Antibody Fv design against xenobiotic reductase B

Target, xenobiotic reductase B from Bacteroidales: MCEYAEIENIKLSNGKTIKQVNEEVSKEVERIYLEGWSKGIAIPYRDNKGNIHLANPDGSEDLVEFNRKERSYKILSRVADKGKGRYAYLLIELNKLL

Starting Fv, numbered sequentially along each chain: VH: QVQLQESGPGLVKPSETLSLTCTVSGFSEDGVTYHWVRQAPGKGLEWLGVINEKGRSKYNTPFTSRLTISVDTSKNQFSLKLSSVTAADTAVYYCARVDFSYDSHWGQGTLVTVSS VL: EIVLTQSPDFQSVTPKEKVTITCRASQSVGSHLHWYQQKPDQSPKLLIKHASTLLSGIPSRFSGSGSGTDFTLTINSLEAEDAATYYCQQSYQLPDTFGQGTKLEIK

Predicted structure:
Amino acid sequence: MCEYAEIENIKLSNGKTIKQVNEEVSKEVERIYLEGWSKGIAIPYRDNKGNIHLANPDGSEDLVEFNRKERSYKILSRVADKGKGRYAYLLIELNKLL
Amino acid sequence: QVQLQESGPGLVKPSETLSLTCTVSGFSEDGVTYHWVRQAPGKGLEWLGVINEKGRSKYNTPFTSRLTISVDTSKNQFSLKLSSVTAADTAVYYCARVDFSYDSHWGQGTLVTVSS
Amino acid sequence: EIVLTQSPDFQSVTPKEKVTITCRASQSVGSHLHWYQQKPDQSPKLLIKHASTLLSGIPSRFSGSGSGTDFTLTINSLEAEDAATYYCQQSYQLPDTFGQGTKLEIK
Repeated sequence: MCEYAEIENIKLSNGKTIKQVNEEVSKEVERIYLEGWSKGIAIPYRDNKGNIHLANPDGSEDLVEFNRKERSYKILSRVADKGKGRYAYLLIELNKLL
Repeated sequence: QVQLQESGPGLVKPSETLSLTCTVSGFSEDGVTYHWVRQAPGKGLEWLGVINEKGRSKYNTPFTSRLTISVDTSKNQFSLKLSSVTAADTAVYYCARVDFSYDSHWGQGTLVTVSS
Repeated sequence: EIVLTQSPDFQSVTPKEKVTITCRASQSVGSHLHWYQQKPDQSPKLLIKHASTLLSGIPSRFSGSGSGTDFTLTINSLEAEDAATYYCQQSYQLPDTFGQGTKLEIK
């Protein structure tokens, strides 16, 4: 546990810490969600077990299966209700004045 | 990086309109909101209202009849007008910018005194 | 309107000790609770966003926890520079609201 915190403070050759790089990547991921959701587009992502999720513009999430033949997603189950998905916190600011 | 600066008169007479402008170093990003917050001497923070780059705004309930917040994206500015001021409106006025991931940046604040 | 109630209003603390400040919301705000620090004659500075996410550049001795209605700001080993007033603030529902503040002083 303490090892991971110390590793994040290690400086890379570009002068940034691992923590700083991780923060930049996280913000780029947030921008992908905001851009897609502003257009009404669900964002697919793969979890650590290889399962595919669709993160919907209302902040819900569905577990899905990709159909290679039809090149489309089949919804298997709702895994997070409206506003409960892992990036749904972005919706508060995006929608604050809609 | 992001910088905000409040400007406007520091002294306003009772019953007149308090008018402030906030200049922001950069404007126009989706999911970004611009806020006015005030703090009476020795008191806590009071949220006044919010506006976005499209000019859509919301005001705190006690201020809905007296407060106007507006935006001028060509000048990178948003502003506050508070009408019919009294001594109770004496405060430090802050402008702030809150982005989509809730990184917030505040101006240094400007004291406005309402006095005859 | 969502009312945020902080406790304590004031605390005098010995350096190096642990400090805990609480914030209770009148209704659930999920994780949309943020902590600000304000030193005398300065603007508020965001310390923690979304209940527990520490802002870049904020010392690791600061941490936040909670969700729903009950939230805690912890300063694990107080430094003299931490003397300030601390505010919680919710962004879940307009109007945004602040707690009444907690003033920390160093003994």

All structures and outcomes below were predicted by computation, and none was checked by experiment.

1. Entry for the heavy V50K + N52M + K58I mutant. Predicted verdict: a severely impaired binder. In the starting design, heavy V50 and N52 of CDR-H2 rested against target L97, and heavy K58 grazed it. The mutant could not be placed reliably on the target. A charged lysine beside that leucine was a plausible cause, but the three mutations could not be judged separately. The starting design remained the running best.

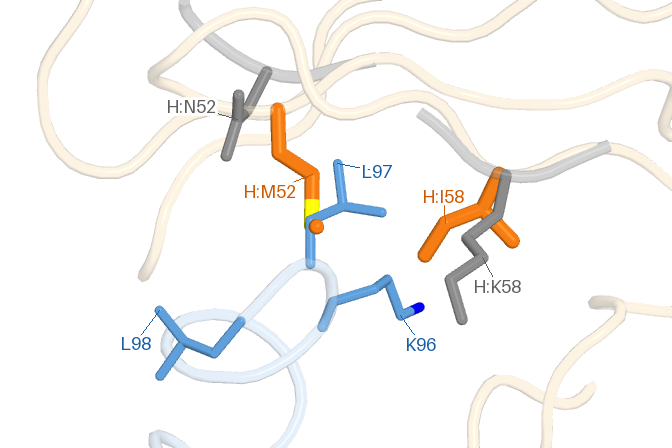
Heavy N52M + K58I laid onto the earlier pose near target K96, L97 and L98, with old side chains gray, new ones orange and target residues blue. Throughout, dashed lines are the polar contacts of just the one model drawn; the text counts only contacts that most of the models share.

2. The heavy E29R + N52S + R56G mutations sharply reduced predicted affinity and were dropped. Heavy E29 had made no consistent contact, whereas heavy N52 and R56 had both lain against target L97. No dependable binding mode emerged afterward. Shortening those two side chains may have uncovered the leucine, although the charge reversal at heavy position 29 could also have contributed.

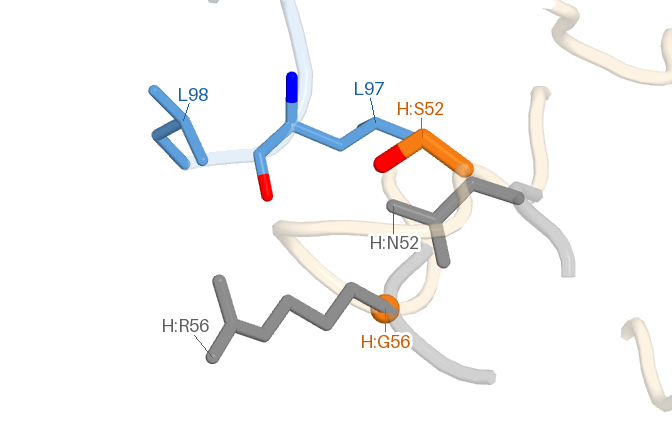
Heavy N52S + R56G laid onto the earlier pose, with target L97 and L98.

3. Heavy T33R against the target: essentially no predicted effect. This CDR-H1 threonine had only brushed target E93 and L97. The longer arginine hydrogen-bonded to the backbone of E93 and leaned on L97. The cost of ordering and partly burying a flexible, charged side chain may have cancelled those gains. Threonine was retained.

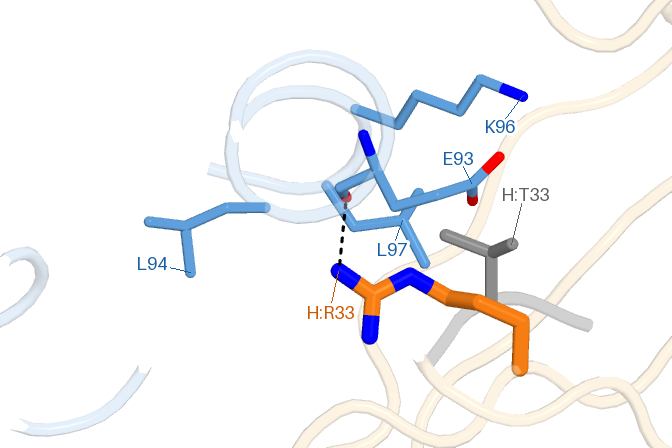
Heavy T33R with target E93, L94, K96 and L97.

4. Heavy Y102L yielded a binder expected to grip the target about as firmly as the running best. Leucine took over this CDR-H3 tyrosine's contact with target E93, and neighboring heavy S101 came into contact with target K27. The ring and hydroxyl therefore seemed dispensable here, with an aliphatic side chain serving similarly. The mutation was not carried forward.

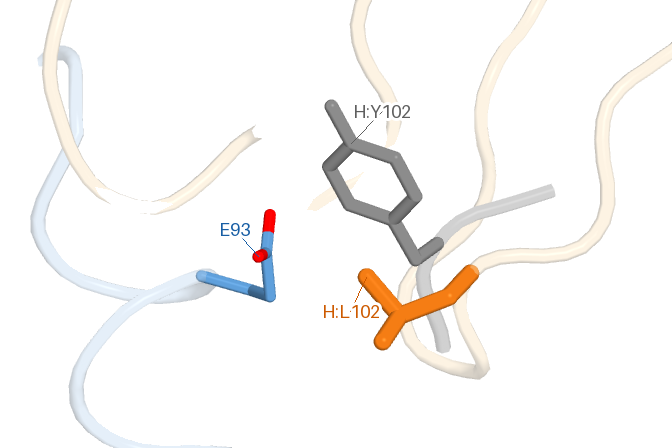
Heavy Y102L with target E93.

5. Heavy N52T left the modelled hold on the target looser than that of the running best, and was discarded. Asparagine had sat against target L97, but with threonine the complex became uncertain. Since both residues are small and polar, shape may have mattered: threonine branches close to the backbone and lacks the reach of the amide.

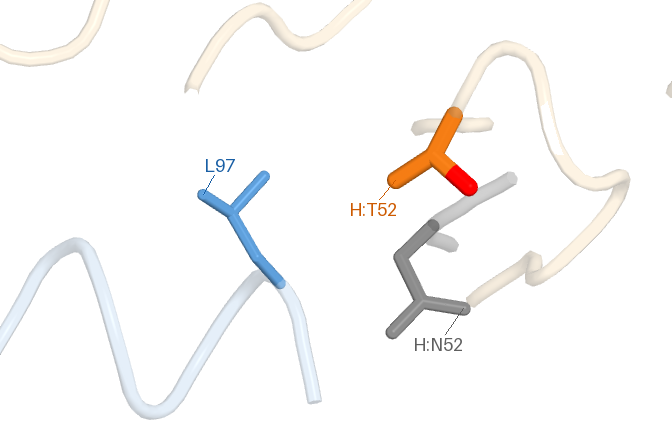
Heavy N52T with target L97.

6. As for heavy G31F, the binder ended up with better predicted binding and became the running best. Glycine in CDR-H1 had merely skimmed target E93 and L94. Phenylalanine settled against target L34, E35 and S38 on one helix and L94 on another. Heavy S101 also gained contact with target K27, and light S91 formed a hydrogen bond to target E93. The ring probably helped by covering nonpolar surface between the helices that glycine had left open.

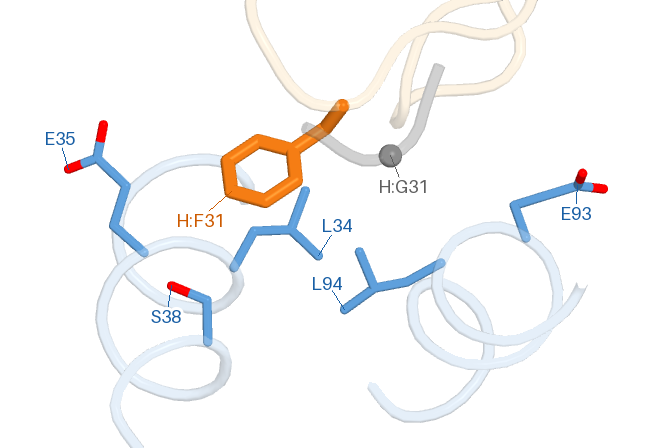
Heavy G31F with target L34, E35, S38, E93 and L94.

7. Entry for the heavy I51V + light L94F + light D96R mutant. Predicted verdict: an impaired binder, not kept. Light D96 had formed a salt bridge with target K96, while light L94 lay alongside that lysine. Arginine instead hydrogen-bonded to the lysine's backbone, phenylalanine met target L98, and heavy position 51 lost its faint contact with target L97. The binder shifted, separating heavy N52 from target L97 and heavy S101 from target K27 and E30. Loss of the charge pair was a likely contributor, though it was not isolated.

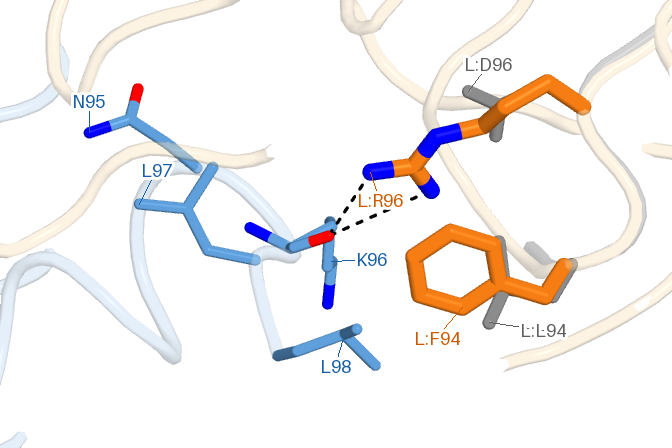
Light L94F + D96R with target N95, K96, L97 and L98, the old binder laid onto the new pose.

8. The heavy S101Y mutation greatly reduced computed affinity and was set aside. Serine had touched target K27 and hydrogen-bonded to target E30, whereas the mutant had no trustworthy placement. A tyrosine ring was probably too bulky for this polar spot, and would have held its hydroxyl well beyond where serine's had been.

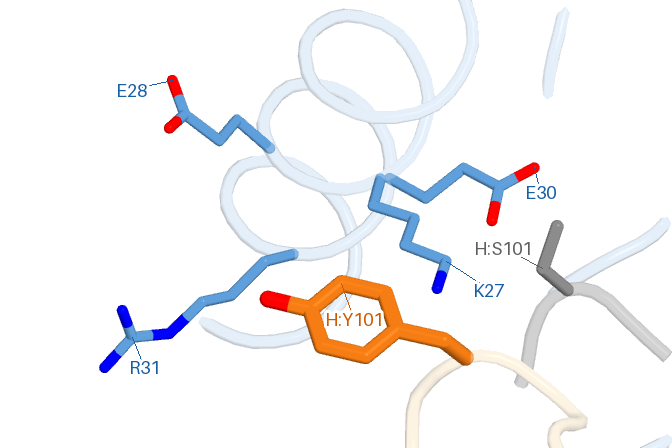
Heavy S101Y with target K27, E28, E30 and R31.

9. Light H32F against the target: no appreciable effect in the prediction. The CDR-L1 histidine had contacted target Y89 and I92. Phenylalanine kept both and reached target E93 as well, but light H50 lost contact with target Y89. The gain and loss may have offset each other, and the running best kept its histidine.

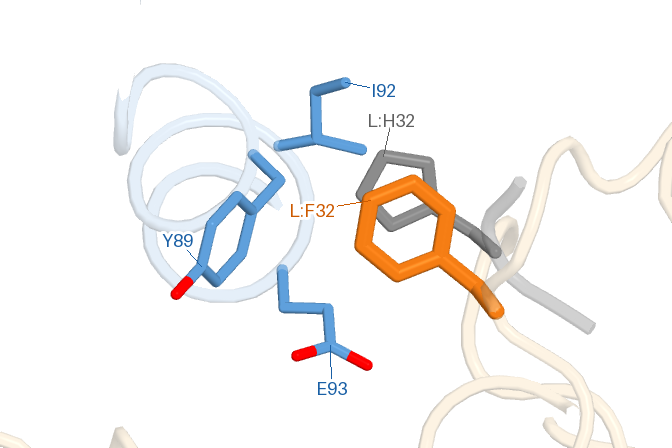
Light H32F with target Y89, I92 and E93.

10. Heavy E29D + heavy F31G + light H32E yielded a binder predicted to grip far less firmly than the running best. Heavy E29 had only grazed target R31, but heavy F31 had covered the patch around target L34 and L94, and light H32 had adjoined target Y89 and I92. The mutant found no convincing pose and was dropped. Undoing the gain of mutant 6 probably hurt, and a carboxylate beside target I92 may have added to the damage.

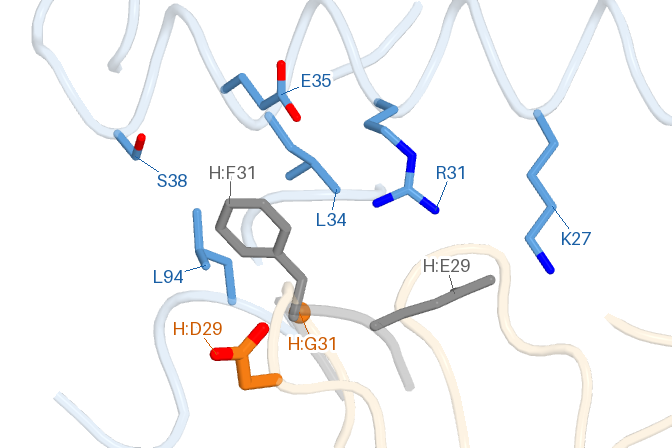
Heavy F31G + E29D laid onto the earlier pose, with target K27, R31, L34, E35, S38 and L94.

11. Light Y92L left the predicted hold on the target about as it was. The CDR-L3 tyrosine had pressed against target I92, which leucine scarcely reached, and light H50 lost its contact with target Y89. These contacts apparently contributed little, since giving them up cost nothing evident. The running best was unchanged.

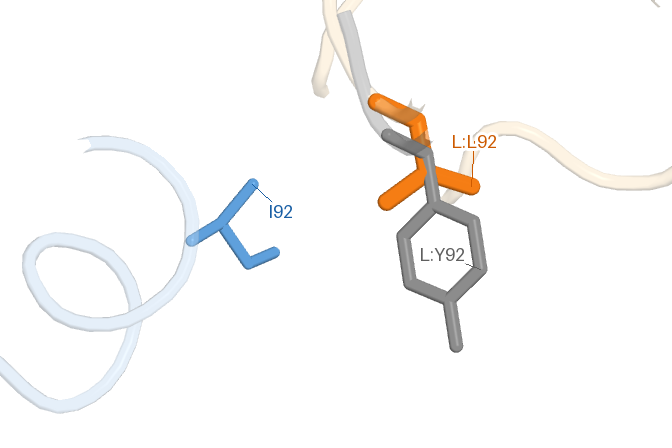
Light Y92L with target I92.

12. As for heavy F31Q + D99S + F100V, the binder ended up binding far worse in the model and was discarded. Heavy F31 had spanned target L34, E35, S38 and L94, heavy F100 had lain across target K27, E30, R31 and L34, and heavy D99 had formed a salt bridge with K27. No reliable complex remained. Removing both rings and the charge presumably stripped away much of the support on that helix, but each mutation's share was unknown.

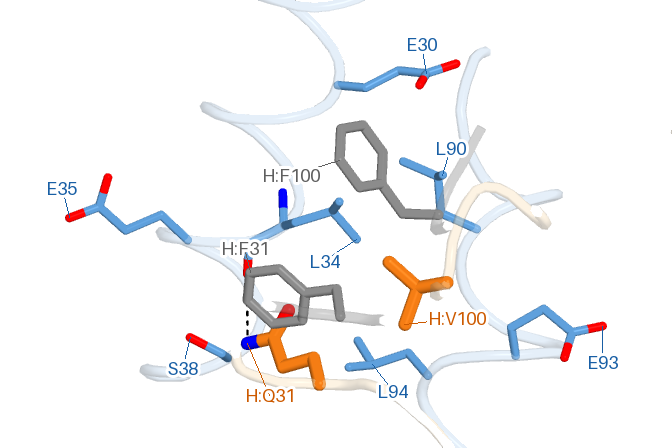
Heavy F100V + F31Q with target E30, L34, E35, S38, L90, E93 and L94.

13. Entry for the heavy T33H + heavy K58S + light Y92L mutant. Predicted verdict: an improved binder, and all three mutations entered the running best. Heavy H33 rested on target L97, which threonine had only brushed, while heavy S58 kept just a trace of lysine's contact with that leucine. Light L92 maintained contact with target I92, and light H50 parted from target Y89. Light Y92L alone had been neutral, which pointed toward the heavy mutations or the combination. Closer contact with target L97 was not a sufficient explanation, since heavy T33R had also provided it without benefit.

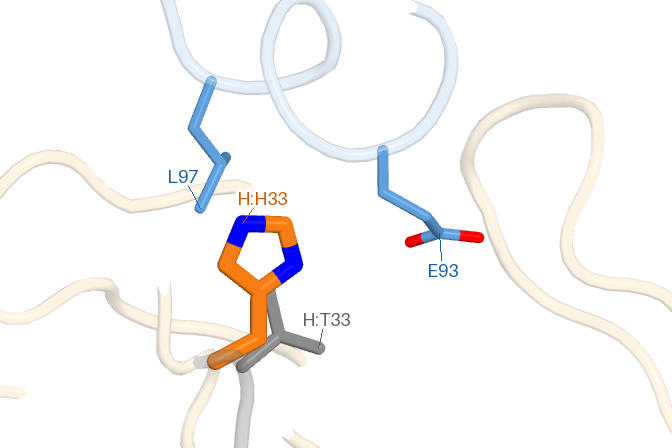
Heavy T33H with target E93 and L97.

14. The light H32F mutation enhanced predicted affinity and was carried forward. Histidine now contacted only target I92, and phenylalanine added target E93. Light H50 gained a hydrogen bond to that glutamate, and light S91 closed against it. The same mutation had been neutral in mutant 9, where it cost the contact between light H50 and target Y89. Here that contact was already gone, so the fit around target E93 may have come as a net gain.

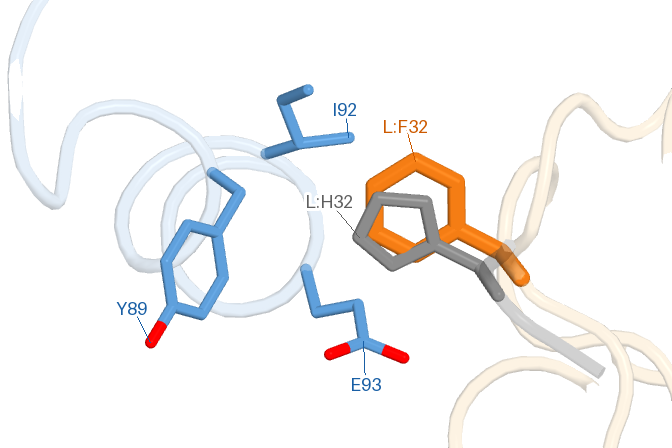
Light H32F with target Y89, I92 and E93.

15. Heavy F31E against the target: strongly unfavorable in the prediction. The ring had nestled among target L34, E35, S38 and L94, and with glutamate the binder's position could not be established. A carboxylate would cover the leucines poorly and could repel target E35. Together with the advantage of phenylalanine over glycine, this suggested a site suited to nonpolar bulk. Phenylalanine stayed.

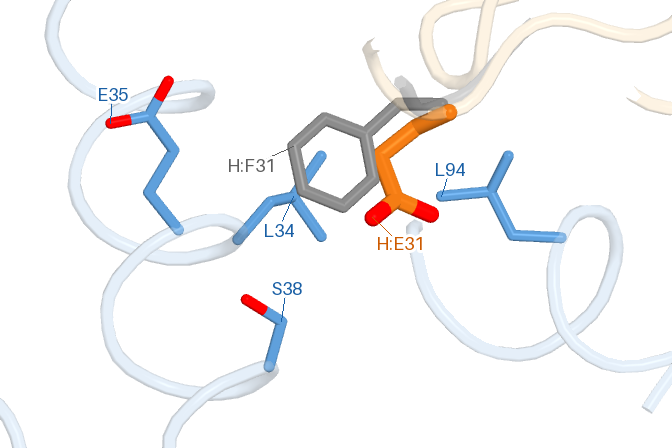
Heavy F31E laid onto the earlier pose, with target L34, E35, S38 and L94.

16. Light L94E yielded a binder expected to grip much less firmly than the running best, and was rejected. Leucine had flanked target K96, but glutamate hardly met the lysine despite their opposite charges. Heavy F100 lost contact with target L94, and light F32 and H50 both let go of target E93. A new hydrogen bond from heavy R56 to the backbone of target L98 did not compensate. Leucine had probably been shielding the lysine's hydrocarbon stem, with light D96 already answering its charge.

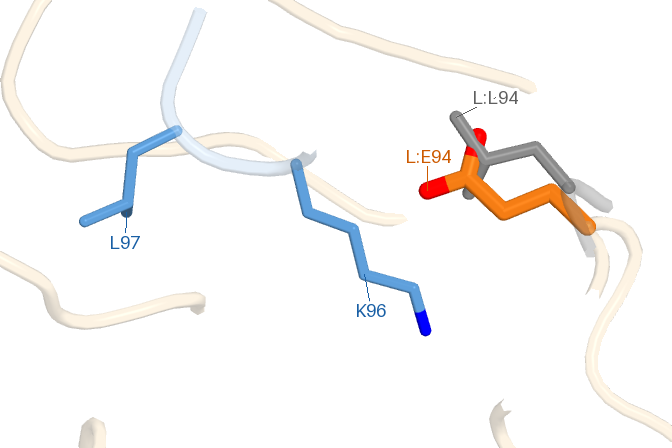
Light L94E with target K96 and L97.

The overall best was mutant 14, carrying heavy G31F + T33H + K58S and light H32F + Y92L. It was predicted to bind far better than the starting design, with moderate confidence in the modelled interface.

Final Fv: VH: QVQLQESGPGLVKPSETLSLTCTVSGFSEDFVHYHWVRQAPGKGLEWLGVINEKGRSSYNTPFTSRLTISVDTSKNQFSLKLSSVTAADTAVYYCARVDFSYDSHWGQGTLVTVSS VL: EIVLTQSPDFQSVTPKEKVTITCRASQSVGSFLHWYQQKPDQSPKLLIKHASTLLSGIPSRFSGSGSGTDFTLTINSLEAEDAATYYCQQSLQLPDTFGQGTKLEIK

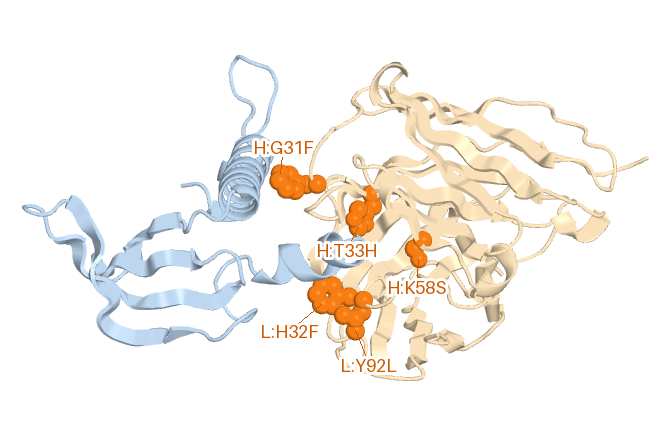
The whole final complex, with the target pale blue, the binder pale orange and side chains that differ from the start as orange spheres.

The predictions favored a binder that covered the target's leucines and paired with its lysines. Heavy position 31 called for a large nonpolar side chain, with phenylalanine joining heavy F100 over target L34 and L94. Heavy H33, V50, N52 and R56 surrounded target L97, and H33 also hydrogen-bonded to the backbone of target L94. Acidic residues supplied the salt bridges, heavy D99 and D103 to target K27 and light D96 to target K96, although none was tested alone. Beside them, the predictions preferred a small polar serine at heavy 101 and a nonpolar leucine at light 94. Phenylalanine at light 32 helped enclose target E93 with light H50 and S91, but its benefit depended on the surrounding sequence. Heavy 102 and light 92 accepted either tyrosine or leucine.

The predictions disfavored glutamate at heavy 31 or light 94, a bulky ring at heavy 101, and threonine at heavy 52. Combinations that removed a salt bridge or trimmed heavy N52 and R56 also fared poorly. Overall, they favored adding well-fitted nonpolar surface while leaving the existing charge pairs intact.